Scientist: The target is a LytTR family transcriptional regulator from Flavobacteriaceae. The site mixes nonpolar side chains with acidic groups and exposed backbone, so how does a binder cover the greasy parts while giving the polar atoms partners to replace water? Here are the target and a 71-residue minibinder.

Target: MVNFSKIIIPEGKKKHLLNADEIKFIKADRYYVKIFCSNKKILVRITLKGIEELLPPNFLRINKSYIVNALFIESIEEKKSTSVVVMPNEQEFQVSEKYRKSFDNYFGTNNLSKKTLSP

Starting binder: NMLEILQGIQRRLFALVLYLKRKRRKTSSRRMRRRYKSMIRRVFNAHMMAYAVFLEVDAEERRRSGGGSSQ

Colleague: The binder sets two helices against the site. Every structure and outcome here is computed by a predictive model, and none is measured. Each variant is built on the current lead and compared with it, beginning with the starting design.

Scientist: What does K21L/M48Y do, with one mutation in each helix?

Colleague: It brings a large predicted loss. In the lead, binder Lys21 on the first helix hydrogen-bonds to the backbone of target Leu71 and Ile73, while binder Met48 on the second rests against target Pro57 and Asn58. The variant cannot be placed reliably, so neither mutation can be singled out.

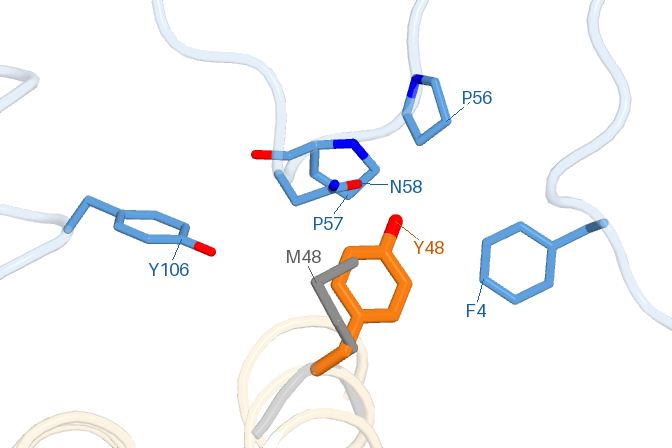
M48Y is overlaid on the earlier pose near target Pro57, Asn58 and Tyr106, with the old side chain gray, the new one orange and target residues blue. Dashes in these pictures mark polar contacts in a single prediction; the text counts only contacts that most of the models share.

Scientist: How about R25H/Y51S?

Colleague: Predicted binding is weaker. On the binder's first helix, Arg25 forms a salt bridge with target Glu74, and on its second, Tyr51 lies against target Pro57 and Tyr106. Neither replacement keeps a stable contact, probably because histidine is shorter and mostly uncharged, and serine has no ring. Binder His47 also loses its hydrogen bond to target Tyr106.

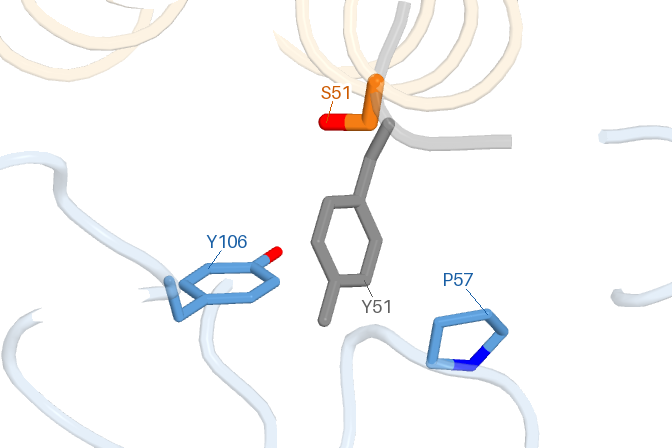
Y51S is shown with target Pro57 and Tyr106.

Scientist: And Q10E, in the first helix?

Colleague: It underperforms in silico. Binder Gln10 hydrogen-bonds to the backbone of target Tyr106, whereas glutamate only grazes target Tyr106, Phe107 and Gly108. The shapes are similar, but a carboxylate cannot donate a hydrogen bond to a backbone carbonyl, which may explain the loss. A new contact between binder Met49 and target Val2 does not make up for it.

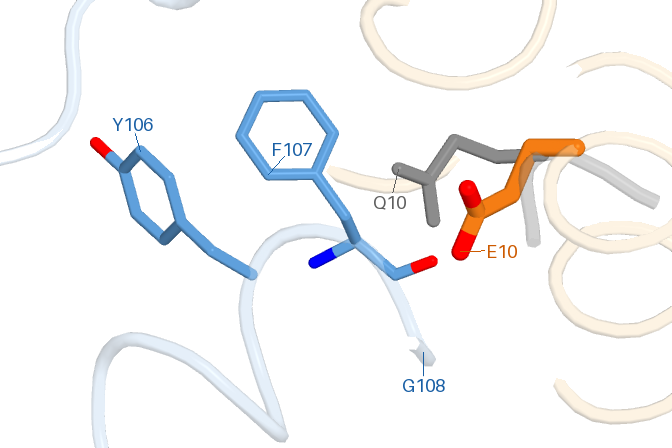
Q10E is shown beside target Tyr106, Phe107 and Gly108.

Scientist: What happens with F14H/M48W?

Colleague: The pair is predicted to be severely damaging. Binder Phe14, on the first helix, sits against target Ala70, Ile73 and Phe107, a nonpolar patch that should suit phenylalanine better than the more polar histidine. Tryptophan adds bulk where methionine meets target Pro57 and Asn58. With no dependable pose, this variant alone cannot separate the effects.

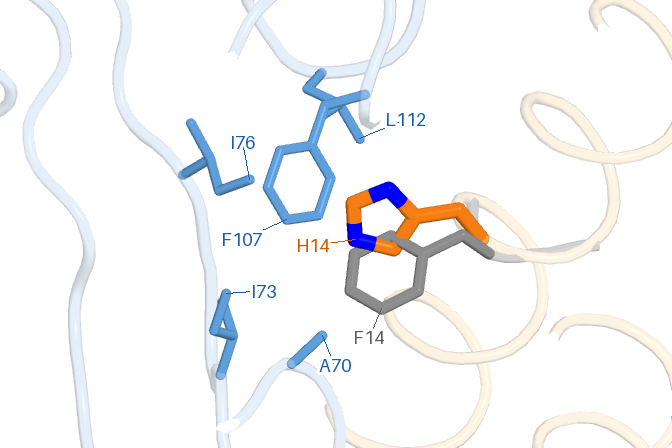
F14H is overlaid on the earlier pose among target Ala70, Ile73 and Phe107.

Scientist: Where does Q10M/F44L land?

Colleague: About level with the current lead, which stays. Binder Met10 gives up the glutamine's backbone hydrogen bond and just brushes the target. On the second helix, binder Phe44 covers target Asn58, Ala70 and Leu71, while leucine keeps only Leu71. Other contacts rearrange, including a new hydrogen bond from binder Gln7 to target Asn110, which may offset those losses.

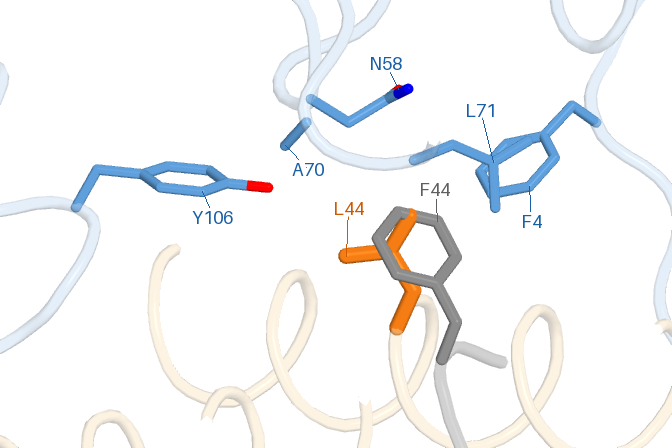
F44L is shown with target Asn58, Ala70 and Leu71.

Scientist: And R41L/M48W, both in the second helix?

Colleague: They are predicted to be tolerated, with no gain to carry forward. Binder Arg41 forms a salt bridge with target Asp21 and touches target Leu71. Leucine loses the charge pair but meets target Phe4 as well as Leu71, plausibly a fair exchange. Binder Trp48 retains the contacts with target Pro57 and Asn58, which suggests that F14H is the greater problem in F14H/M48W.

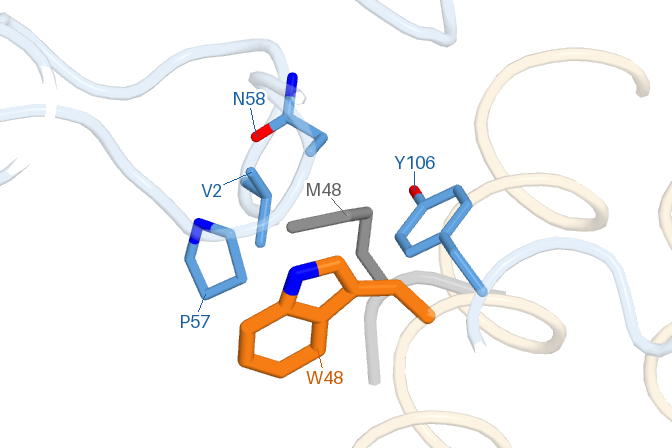
M48W is shown near target Pro57, Asn58 and Tyr106.

Scientist: What about K21L/R25M, a helical turn apart?

Colleague: Predicted binding is far weaker, and no reliable pose emerges. Neither nonpolar replacement can reproduce the original interactions, the lysine's hydrogen bonds to the target backbone and the arginine's salt bridge to target Glu74. Either loss could contribute.

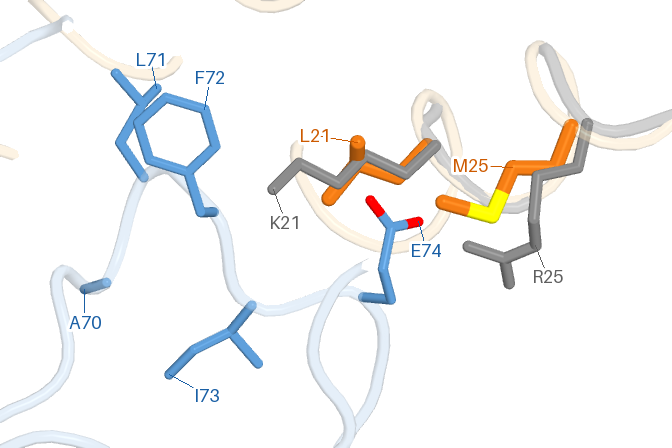
K21L/R25M is overlaid on the earlier pose beside target Leu71, Ile73 and Glu74.

Scientist: How does K21Y fare by itself?

Colleague: It underperforms badly in silico, so changing this position alone is enough to leave the binder's placement uncertain. Lysine's flexible chain ends in an ammonium group that can donate hydrogen bonds to the backbone of target Leu71 and Ile73 at once. A hydroxyl on a rigid ring presumably cannot match that arrangement.

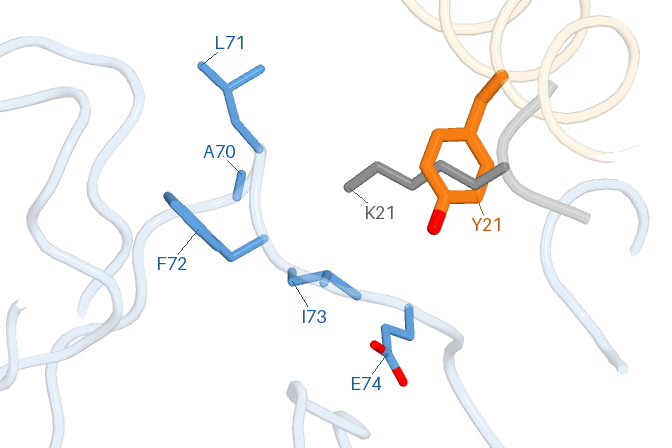
K21Y is shown with the target stretch from Ala70 to Glu74.

Scientist: What is the result for K21M/R41P?

Colleague: A large predicted loss, with no trustworthy pose. Methionine resembles lysine in shape but lacks the ammonium group that engages the target backbone. Proline removes the charge that pairs with target Asp21 and may also distort the binder's second helix. Their shares of the loss are unknown.

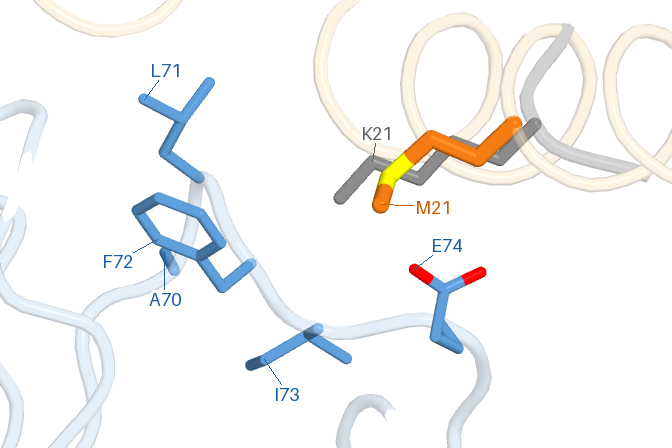
K21M is overlaid on the earlier pose near target Leu71 and Ile73.

Scientist: And L55F, further along the second helix?

Colleague: Predicted binding is essentially unchanged, and the lead stays. Binder Leu55 only skims target Pro57, and phenylalanine finds no lasting contact, so little appears to be lost or added.

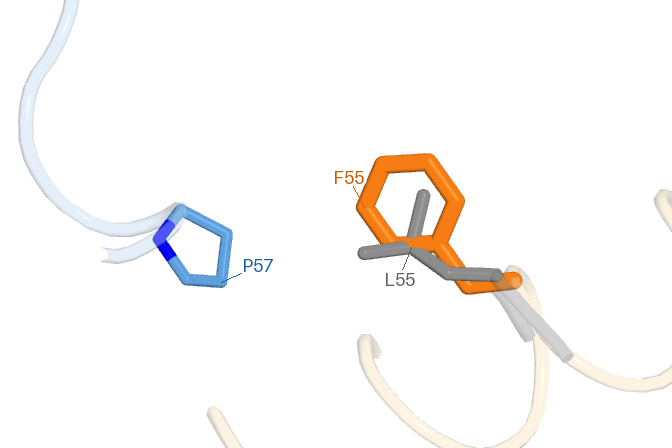
L55F is shown with target Pro57.

Scientist: What does H47V do in the same helix?

Colleague: It is predicted to be damaging. Binder His47 both leans on target Tyr106 and hydrogen-bonds to it, while valine, probably too short, holds no steady contact. Binder Phe14 also loses touch with target Ala70, and binder Tyr51 trades target Pro57 for Asn105.

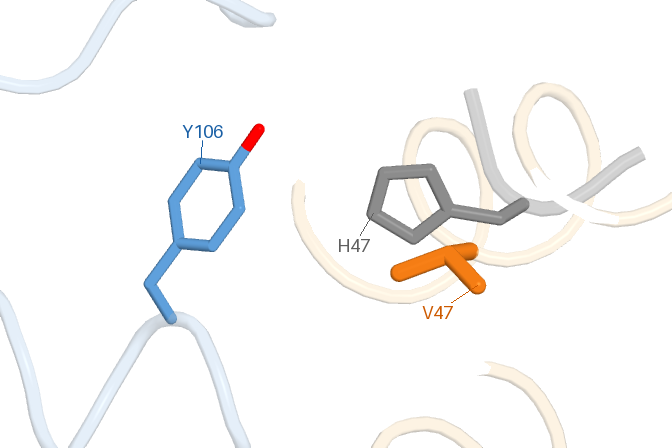
H47V is shown with target Tyr106.

Scientist: How does K21I compare?

Colleague: It falls far below the current lead in silico. Isoleucine's branched hydrocarbon has no donor for the backbone of target Leu71 and Ile73. That explanation is an inference from the lysine's contacts, since the variant has no settled pose.

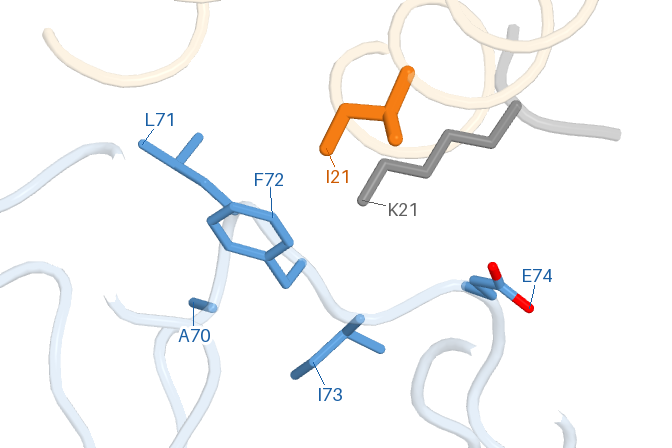
K21I is shown near target Leu71, Phe72 and Ile73.

Scientist: And K21F?

Colleague: The predicted loss is again large, and the placement uncertain. Phenylalanine offers a broad nonpolar face where lysine offers hydrogen bonds. Aromatic and aliphatic replacements fare alike, which suggests that this stretch of target backbone needs lysine's charged donor group.

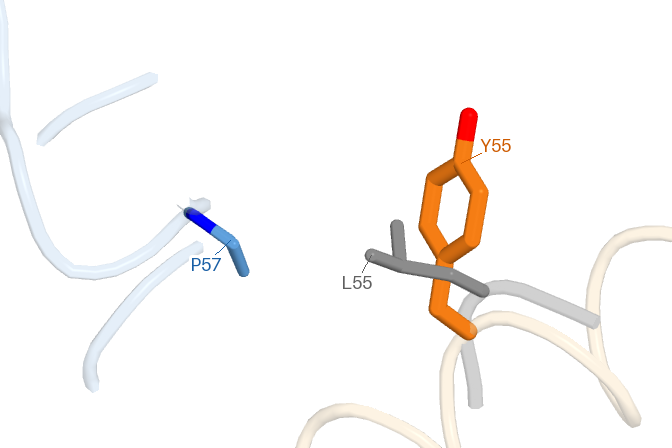
L55Y is shown with target Pro57.

Scientist: Taking L55Y, which comes before K21F in the series, how does it fare?

Colleague: Predicted binding is weaker. Tyrosine makes no lasting contact where leucine skims target Pro57, and binder Phe14 loses its contact with target Ile73. The local contacts do not explain why tyrosine fares worse than phenylalanine. Like K21F, it leaves the starting design as the current lead.

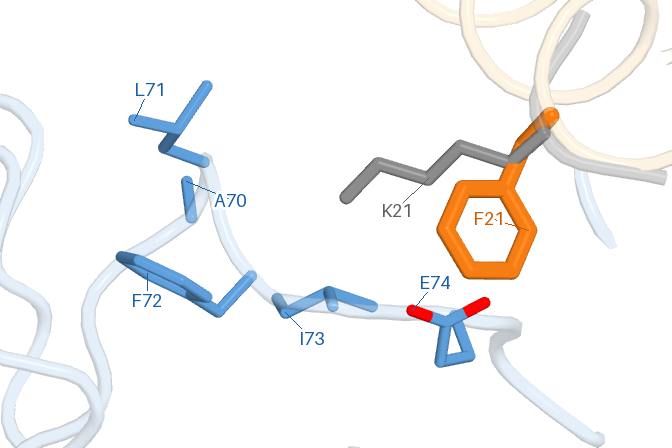
K21F is overlaid on the earlier pose beside target Leu71 and Ile73.

Scientist: What about H47L?

Colleague: It is predicted to be tolerated, though it does not replace the lead. Leucine loses histidine's hydrogen bond and only grazes target Tyr106. The binder shifts, with its Phe14 exchanging target Ala70 for Ile76 and its Tyr51 exchanging target Pro57 for Asn105. The hydrogen bond thus seems dispensable, and leucine may do better than valine through its longer reach or greater preference for helices.

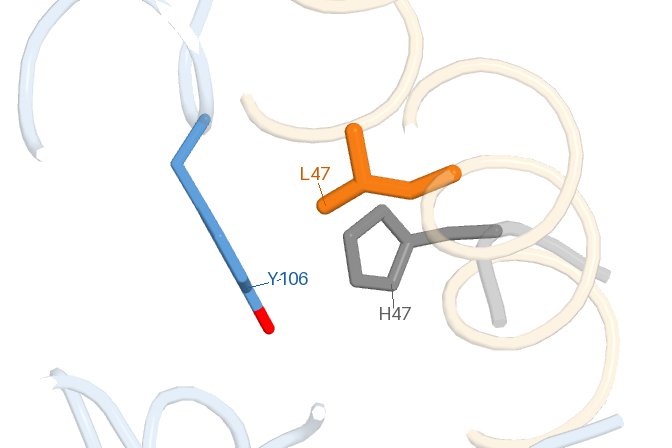
H47L is shown with target Tyr106.

Scientist: How does M48V fare?

Colleague: It outperforms the starting design in silico and becomes the current lead. Methionine touches target Pro57 and Asn58, while valine keeps only Asn58, so the contacts alone do not explain the gain. A compact side chain may fit with less loss of flexibility, although the tolerated R41L/M48W argues against a strict size limit.

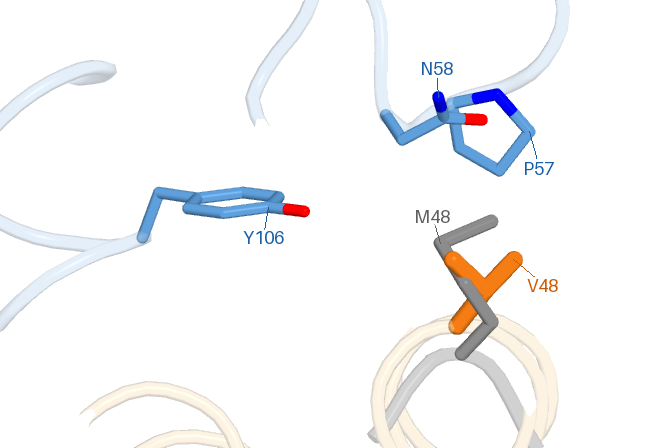
M48V is shown near target Pro57, Asn58 and Tyr106.

Scientist: With M48V in place, what does A52L/L55G do?

Colleague: It gives a predicted gain and is carried forward. In the M48V lead, binder Leu55 rests on target Pro57 and binder Ala52 has no stable contact. Now Leu52 takes over that contact from one turn earlier in the second helix, and Gly55 makes none. The pose shifts too: binder Gln10 and Arg11 gain backbone hydrogen bonds to target Asn105 and Gly108, respectively, while binder Gln7 loses its bond to target Asn105, and Arg11 its bonds to target Asp104 and Asn105. Leucine may meet the nonpolar proline ring better from its new position, but neither mutation can be credited alone.

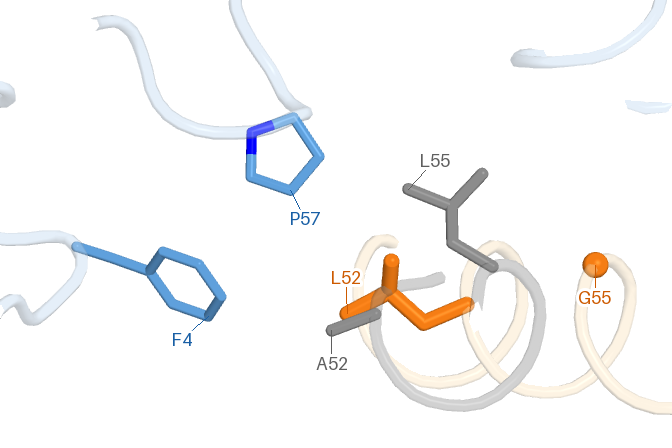
A52L/L55G is shown with target Phe4 and Pro57.

Scientist: Which design is best overall?

Colleague: The one carrying M48V/A52L/L55G. Its predicted binding is far stronger than the starting design's, and its interface is modelled with confidence.

Final binder: NMLEILQGIQRRLFALVLYLKRKRRKTSSRRMRRRYKSMIRRVFNAHVMAYLVFGEVDAEERRRSGGGSSQ

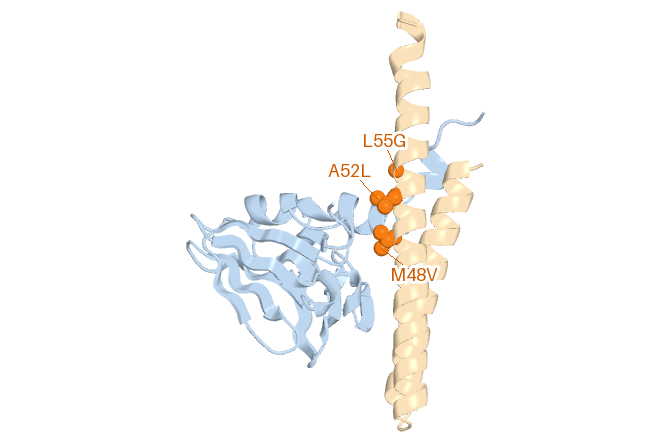
The final complex is shown with the target pale blue, the binder pale orange and the side chains that differ from the start as orange spheres.

Scientist: So what does this target want from a binder?

Colleague: The predictions most clearly favor binder Lys21 against the backbone of target Leu71 and Ile73. On the same helix, they favor a nonpolar ring at position 14 against target Ala70, Ile73 and Phe107, and arginine at 25 opposite target Glu74, though both preferences rest on paired mutations. Position 10 does best uncharged, with glutamine able to bond to the target backbone.

On the second helix, they favor valine at 48, leucine at 52 together with glycine at 55 near target Pro57, and His47 and Tyr51 against target Tyr106. Binder Arg41 and Phe44 cover target Leu71, but leucine is tolerated at each in the combinations tried, as it is at 47. The predictions argue against nonpolar or aromatic replacements at 21, glutamate at 10, valine at 47 and tyrosine at 55, and less directly against histidine at 14 or 25, proline at 41 and serine at 51.